The nanobody studied here covers a surface of a BLUF domain-containing protein from Puniceibacterium where a long loop runs between two helical patches, with charged residues around the edges. All structures and binding effects are model predictions, and experiments might show something different.

Target sequence: MSHLRLIYASRPFGFDPGTLNGVLLDSRRCNLRDDITGALITRADLFLQLLEGPPDKVNAAYDRIRRDDRHIEIRELVRRDADTRLFAGWAMRDDPARSWLWSREELAAGALDTASESEVEAVFVRVWREALN

Starting nanobody: QVQLVESGGGSVQPGESLRLSCQASGRISSFQAMAWYRQAPGKQRELVARIFDPSLTEYGDSAWGRFTISRDNTRNTVYLQMTSLNVEDTAVYYCNGLYVGRFNPDDMEDYWGRGTQVTVSS

Predicted complex (target, then binder):
């Protein structure tokens, strides 16, 4: 069974715990309904999110995400078919950004412009591996 | 229950290549990841390679640059292509499948094959 895997980055608009909790609640509810699984990596200057599921549902979710005013500068990084789900256990796993992720300075210098799809996916593989241990 | 059966092991000389196969009794796409591990005598089992899908793989330090993991969903088979083998690659090689329940991370289970012996000797 084929899924759409989509990864995007954005900049939170007004990052605070209440805003993040609202994003997670909305995401989890919609994702359970739509058979979407994924993870959201968070930092004050960065949302980095992976969505996996039925293509029509993932595309609809991404359309809603692009219209959501809780973040700006939305940027698609990966869009491809995948045979498996990297975060099958979660409607939306949330993870604070780790020290090994791109720094604020690296992002400002254009790190996402030069990152390959493999490098972006490798971030989520590492989060997955660290979460299982 | 899904069963995993390894094949393709054997004895080879240093520098030679060998291809291991892992046949699953069920659909390998139902696993979140498939992997090859190995265990040499007196050592702990170590990751050789893992595959999530055809374009998303990772390798253990001992395999980097020499081994390639791949999968064929229509044959329900995972492969390990080994090249430039040396004596230190002598081990039993195990196929592994990791199942994770949808929306239930506590529903996690490792499936293991019985292993296939690889012996590299001059």
């Amino acid at each position: 069974m084929s899924h759409l895997r989509l990864i995007y980055a954005s900049r939170p608009f007004g990052f605070d715990p209440g805003t993040l909790n609202g994003v997670l609640l909305d995401s989890r509810r919609c994702n359970l309904r739509d058979d979407i699984t994924g993870a959201l990596i968070t930092r004050a200057d960065l949302f980095l999110q992976l969505l996996e599921g039925p293509p029509d549902k993932v595309n609809a979710a991404y359309d809603r995400i692009r219209r959501d005013d809780r973040h700006i500068e939305i940027r698609e990084l990966v869009r491809r078919d995948a045979d498996t789900r990297l975060f099958a256990g979660w409607a939306m796993r949330d993870d604070p950004a780790r020290s090994w992720l791109w720094s604020r300075e690296e992002l400002a210098a254009g790190a996402l412009d030069t990152a390959s799809e493999s490098e972006v996916e490798a971030v989520f593989v590492r989060v997955w591996r660290e979460a299982l241990n | 229950q899904v069963q995993l059966v390894e094949s393709g092991g054997g004895s080879v000389q240093p520098g030679e290549s060998l291809r291991l196969s892992c046949q699953a009794s069920g659909r390998i796409s139902s696993f979140q990841a498939m992997a090859w591990y190995r265990q040499a005598p007196g050592k702990q089992r170590e990751l050789v390679a893992r595959i999530f899908d055809p374009s998303l793989t990772e390798y253990g330090d001992s395999a980097w640059g020499r081994f390639t993991i791949s999968r064929d969903n229509t044959r329900n088979t995972v492969y390990l292509q080994m090249t430039s083998l040396n004596v230190e690659d002598t081990a039993v090689y195990y196929c592994n499948g990791l199942y994770v329940g949808r929306f239930n991370p506590d529903d996690m289970e490792d499936y293991w094959g019985r292993g296939t012996q690889v012996t590299v000797s001059s």

Residues are numbered sequentially along each chain, not by an antibody scheme. In the starting design, CDR2 Phe52 rests on target Leu86, Val125 and Trp128, while the binder's Asp53 and Glu58 pair with target arginines. CDR3 lies along target residues 88 to 91 and reaches toward Leu32. Every substitution is in the binder, and each candidate is built on the best design so far and compared with it.

The first candidate, S29Y with L56V, is predicted to bind far more weakly than the start. Ser29 in CDR1 only grazes target Asp83 and Thr84, and Leu56 in CDR2 leans on Glu121 and Val125. Tyrosine may crowd the loop, or the shorter valine may cover the helix less well, but the variant has no reliable pose to tell these apart.

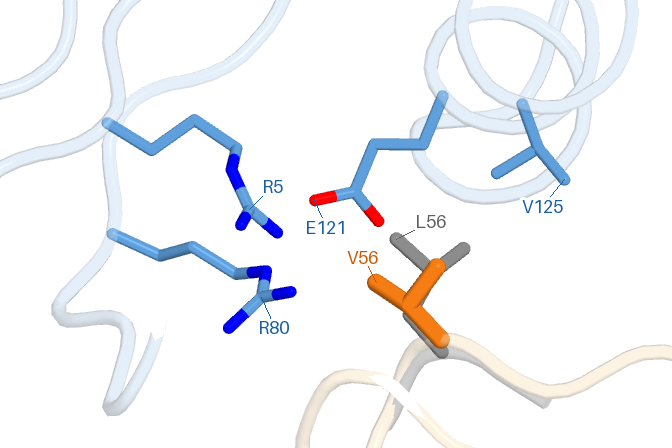
L56V near target Arg5, Arg80, Glu121 and Val125, with the old side chain gray, the new one orange and target residues blue. These views use one predicted model apiece and draw its polar contacts as dashes; the discussion ignores those that don't recur across predictions.

F52W, R102N and F103L together score far below the start. Besides the Phe52 patch, they alter CDR3 Arg102, which forms a salt bridge with target Asp35, and Phe103, which sits among Leu32, Asp35, Ile36, Thr37, Trp90 and Ala91. Enlarging one ring, removing another and dropping a charge could each be costly. The new contacts remain uncertain.

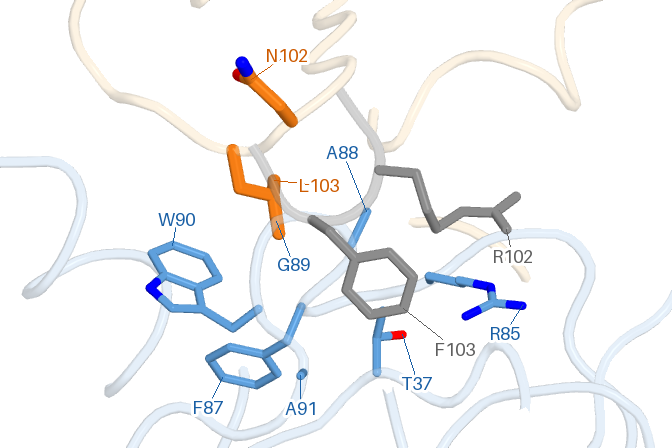
F103L and R102N, laid onto the earlier design's pose, with target Thr37, Arg85 and residues 87 to 91.

Combining S30N, F103R and P105A is expected to reduce affinity sharply. Ser30 in CDR1 has no lasting contact, whereas Pro105 in CDR3 lies against target Gly89 and Trp90. Arginine at 103 would bring a flexible, charged chain into a partly nonpolar site suited to a ring. That is a plausible cause, though no dependable complex emerges to confirm it.

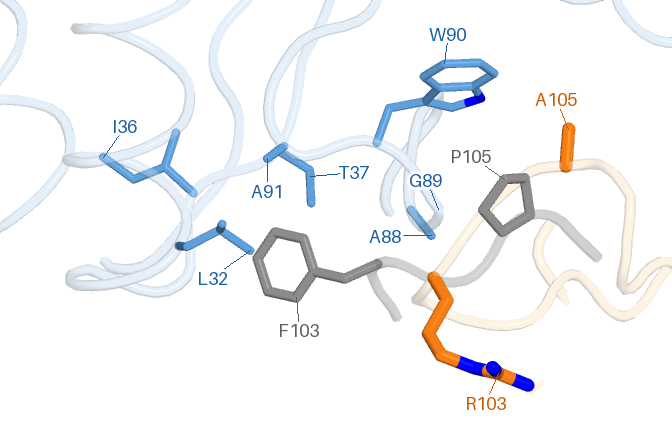
F103R and P105A beside target Leu32, Ile36, Thr37 and Trp90.

With F52L, S55E and P105L, the nanobody is predicted to bind much worse. Leucine offers less flat surface to target Trp128 than Phe52 does, and it lacks the backbone restraint of Pro105. Glutamate might seem a good replacement for CDR2 Ser55, which hydrogen-bonds to target Arg80, but the binder's Asp53 already pairs with that arginine. The model cannot place this variant with confidence, so the cause stays open.

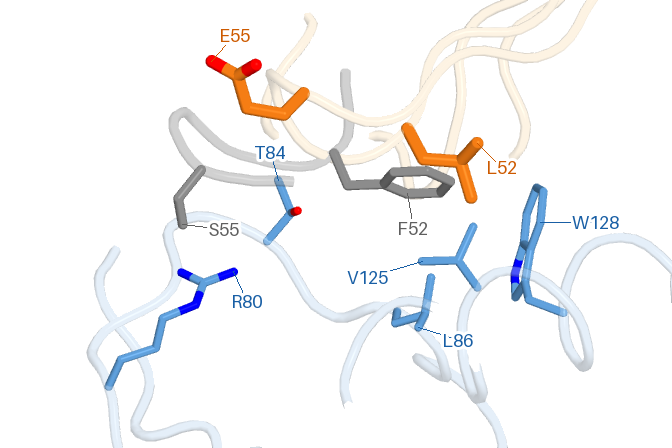
F52L and S55E with target Arg80, Thr84, Leu86, Val125 and Trp128.

The pair S55D and G101L also scores far below the start. Aspartate puts a second acid near the binder's Asp53, while leucine replaces a CDR3 glycine that just brushes target Ala88 and Gly89. Charge crowding or a changed loop shape could be responsible, but again there is no trustworthy pose.

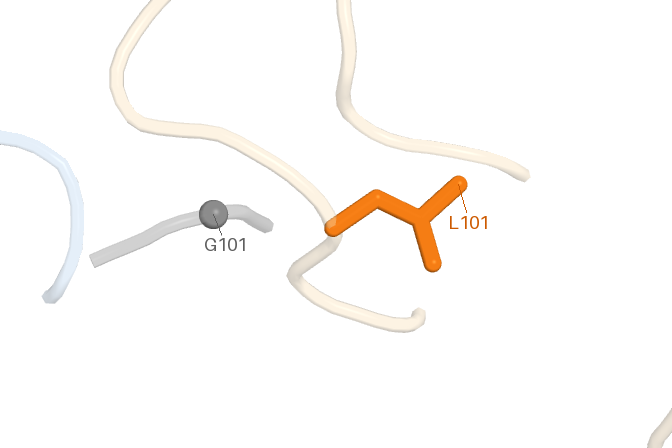
G101L laid onto the earlier design's pose, with no target residue close enough to be drawn.

F103Y with M108R is predicted to bind more tightly, and becomes the best design so far. Tyr103 keeps most of the phenylalanine's packing and its backbone hydrogen bond with target Ala88, and adds hydrogen bonds to the backbone of Asn31 and Ile36. This suggests a site that welcomes a ring with a polar tip. At 108 in CDR3, arginine lies against target Leu132 as methionine did. The binder's Gln32 also gains hydrogen bonds to Trp128 and the Arg85 backbone. Tyrosine offers the clearer explanation, although neither substitution is tested alone.

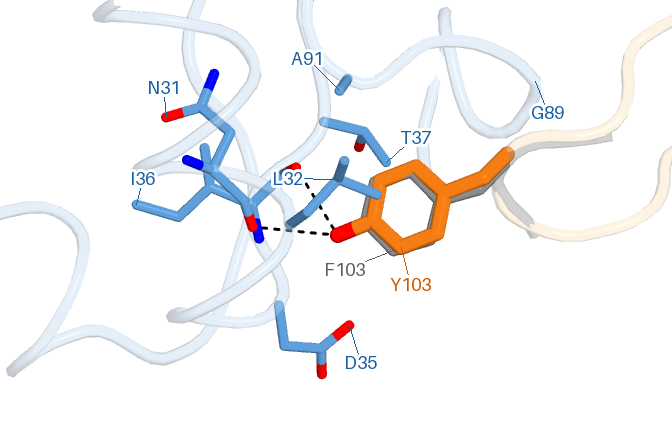
F103Y among target Asn31, Leu32, Asp35, Ile36, Thr37 and Ala91.

A large drop in affinity is expected from A33V, D106G and R108A. Neither Ala33 in CDR1 nor Asp106 in CDR3 touches the target consistently, so any effect there may come through loop shape. Alanine at 108 is probably too short to reach target Leu132, but the variant's placement is too uncertain to check.

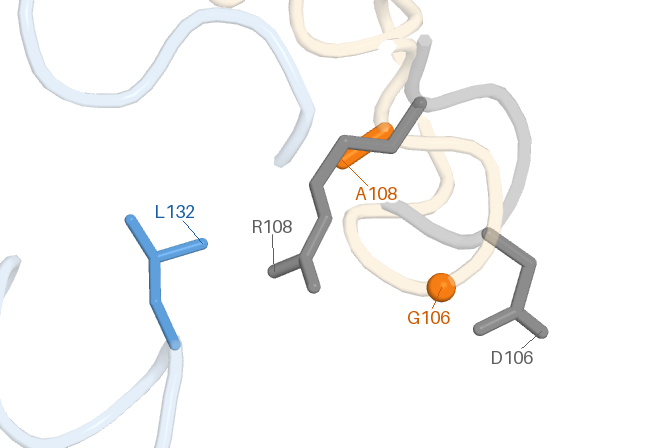
R108A and D106G near target Leu132.

The candidate carrying D53E, L98R and R108Y scores about level with the best design so far and is not kept. Glu53 preserves the salt bridges to target Arg5 and Arg80 and adds contacts along Ala82, Asp83 and Thr84, but comes close to the like charge of Glu121. In CDR3, position 98 leaves target Trp128 for Leu132, while Tyr108 loses hold of Leu132. The binder's Ser55 picks up a hydrogen bond to Arg80, and Phe52 loses its backbone bond to Thr84. Gains and losses appear to cancel.

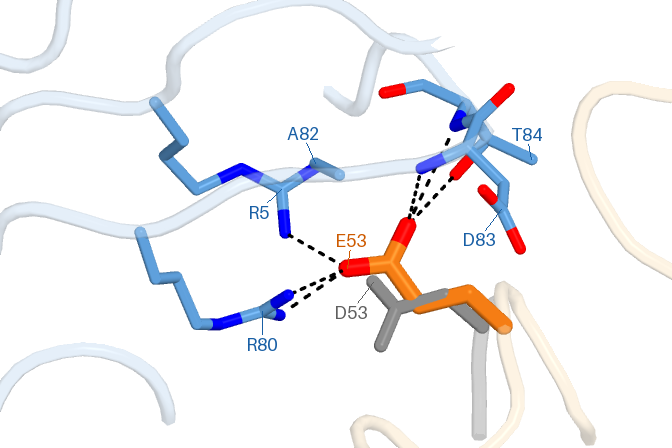
D53E with target Arg5, Arg80, Ala82, Asp83 and Thr84.

S29T, G101P and P105A are predicted to bind better as a set, and all three are carried forward. Thr29 packs against target Asp83, which serine only grazed. Ala105 stays on Gly89 and Trp90 and adds a backbone hydrogen bond with Gly89, consistent with alanine having the amide hydrogen that proline lacks. Pro101 makes little contact but may stiffen CDR3, where Val100 now meets target Ala88 and Arg102 meets Thr37. P105A also appeared in the candidate with F103R, so that loss more likely came from the substitutions accompanying it.

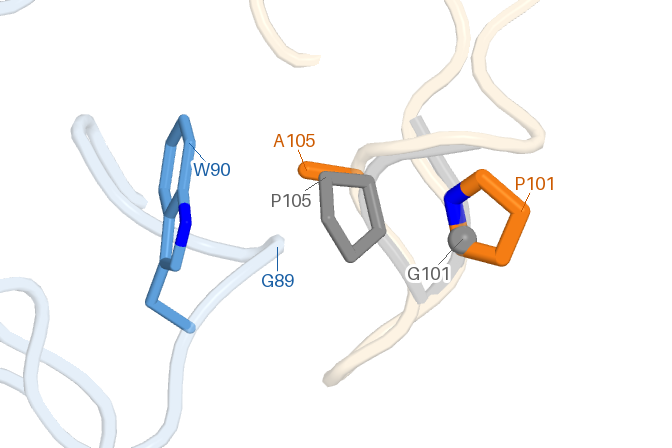
P105A and G101P beside target Gly89 and Trp90.

Adding S30D, A33S and P54A is expected to enhance affinity, making this the new best design so far. Asp30, like the serine before it, has no stable partner, Ser33 only skims target Trp128, and Ala54 in CDR2 gives up proline's faint touch on Asp83. The binder's Gln32 even loses its two added hydrogen bonds. The contacts do not explain this gain.

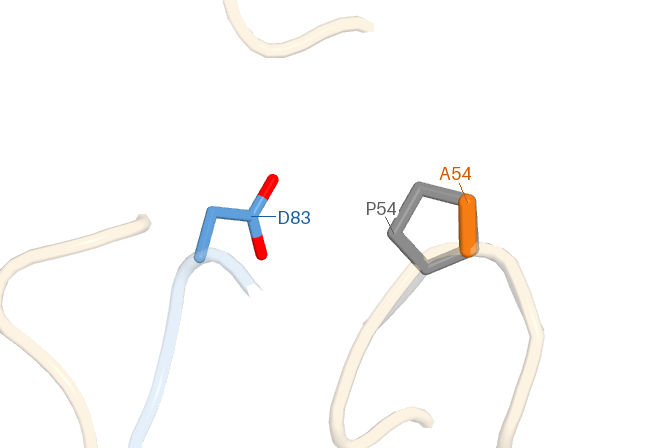
P54A near target Asp83.

The next candidate, with F31Y, D53N and N104R, scores far below that design. Asparagine is close to aspartate in size but neutral, and Asn53 meets target Thr84 instead of forming salt bridges with Arg5 and Arg80. The binder's Phe52 loses Thr84 and Leu86, and its Arg50 loses Trp128, despite a few new contacts elsewhere. In CDR1, Tyr31 gives up a marginal touch on Thr84, while CDR3 Arg104 keeps the backbone bond with Gly89. The missing charge is the likeliest cause.

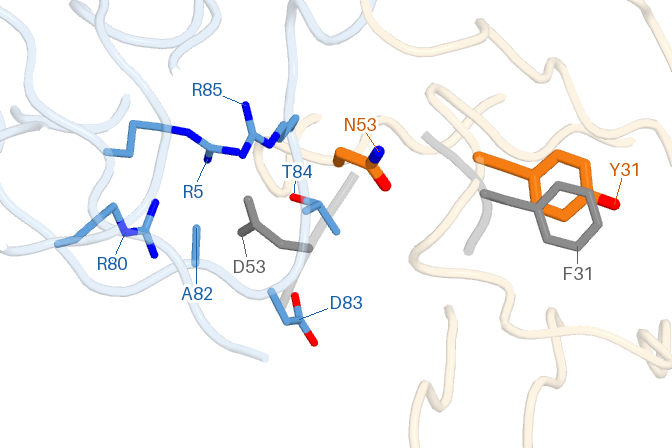
D53N and F31Y with target Arg5, Arg80 and residues 82 to 85.

D53W, L56M and A105Y yield a nanobody predicted to bind far more weakly. Trp53 spreads over target Arg5, Leu86, Glu121 and Val125, but both salt bridges disappear, and the binder's Phe52 again loses Thr84 and Leu86. Met56 holds Val125 without Glu121. Tyr105 makes the same contacts as alanine, although Val100 comes away from target Ala88. Added bulk seems a poor exchange for the charge pairs.

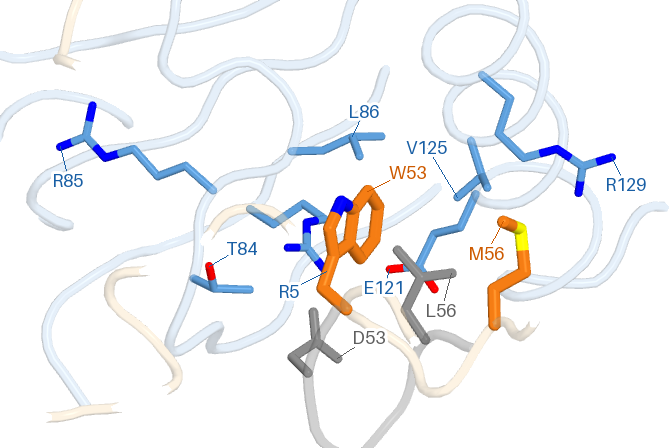
D53W and L56M against target Arg5, Leu86, Glu121 and Val125.

S55A, L56I and A105G are expected to reduce affinity. Position 55 is only just in touch with target Arg80 before and after, and Ile56 keeps both of leucine's partners. Gly105 retains the backbone bond with Gly89 but loses the packing on Gly89 and Trp90, and may loosen CDR3. The binder's Arg102 also leaves Thr37, and its Asp53 comes near the like charge of target Asp83. These small losses may add up.

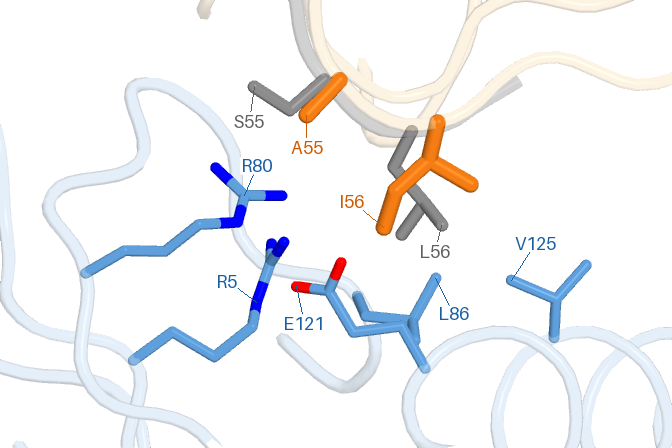
L56I and S55A with target Arg5, Arg80, Glu121 and Val125.

For D53Y with L56V, the prediction is much worse binding. Tyr53 lies against target Arg5, Leu86 and Glu121 in place of the two salt bridges, and Val56 reaches only Val125. Neither substitution is isolated, but the result fits the earlier losses with a neutral residue at 53 and with valine at 56.

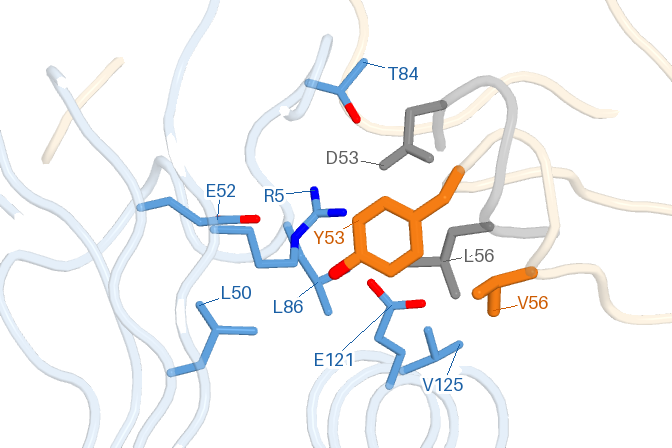
D53Y and L56V near target Arg5, Leu86, Glu121 and Val125.

F31Y, F52L and D53E together score far below the best design so far. Glu53 keeps both salt bridges and hydrogen-bonds to target Thr84, but again approaches Glu121. Leu52 holds Thr84 and Trp128 while losing Leu86 and Val125, and Tyr31 stays at the margin. The binder's Thr29, Leu98 and Val100 also lose their packing. Keeping the charge is evidently not enough here, perhaps because leucine fills less of the nonpolar patch.

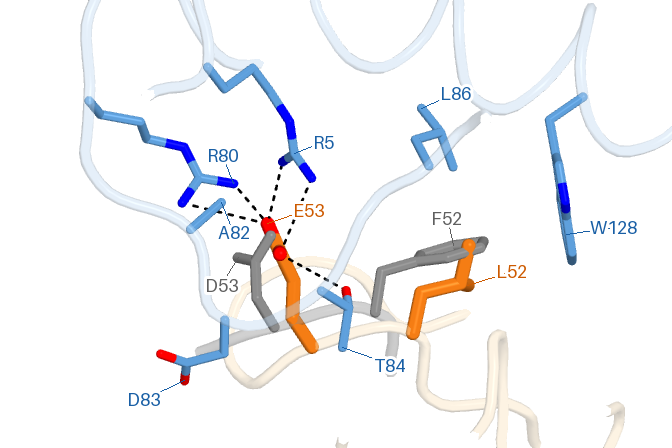
D53E and F52L with target Arg5, Arg80, Thr84, Leu86 and Trp128.

D53E with R108Y is predicted to bind far more weakly. Glu53 retains its arginine partners and bonds to the target's Asp83 backbone, and the binder's Ser55 bonds to Arg80, but the longer acid once more sits near Glu121. Arg108, which in the best design so far both packs against target Leu132 and hydrogen-bonds to its backbone, gives way to a tyrosine with no lasting contact. The same pair was roughly neutral alongside L98R. Arg98 may have compensated by covering Leu132, though that candidate also came from an earlier design.

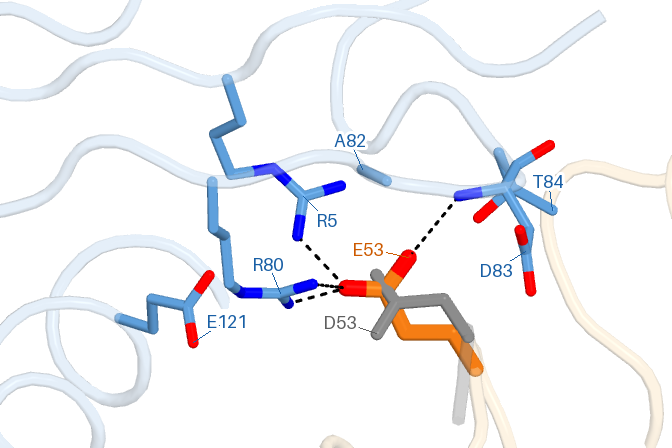
D53E among target Arg5, Arg80, Asp83, Thr84 and Glu121.

The best design overall carries S29T, S30D, A33S, P54A, G101P, F103Y, P105A and M108R. It scores far above the start, and its interface is predicted with confidence.

Final nanobody: QVQLVESGGGSVQPGESLRLSCQASGRITDFQSMAWYRQAPGKQRELVARIFDASLTEYGDSAWGRFTISRDNTRNTVYLQMTSLNVEDTAVYYCNGLYVPRYNADDREDYWGRGTQVTVSS

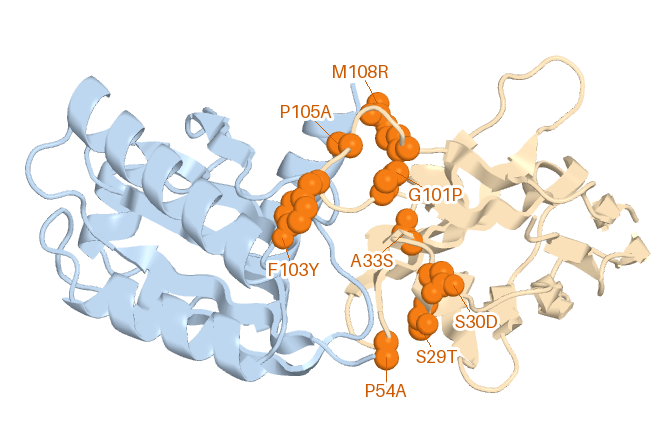
The whole final complex, with the target pale blue, the binder pale orange and side chains that differ from the start as orange spheres.

Against this target, the predictions favor two aromatic anchors on the binder. Phe52 covers target Leu86, Val125 and Trp128, with the binder's Gln32, Arg50 and Leu98 also gathered on Trp128. Tyr103 fits against target Leu32, Thr37, Trp90 and Ala91 while hydrogen-bonding to the backbone of Asn31 and Ile36. Around them, the favored design has a short acid at 53 for target Arg5 and Arg80, and salt bridges from Glu58 to Arg129, Arg102 to Asp35 and framework Arg71 to Asp83. Leucine at 56 covers target Glu121 and Val125, alanine at 105 supplies both packing and a backbone bond at Gly89, and a long side chain at 108, here arginine, holds Leu132.

The predictions argue against losing the ring at 52 or 103, neutralizing position 53 or lengthening it toward target Glu121, adding an acid at 55, and leaving target Leu132 uncovered. Because every candidate combines substitutions, these preferences are inferences from groups of changes, and the separate effect of each remains untested.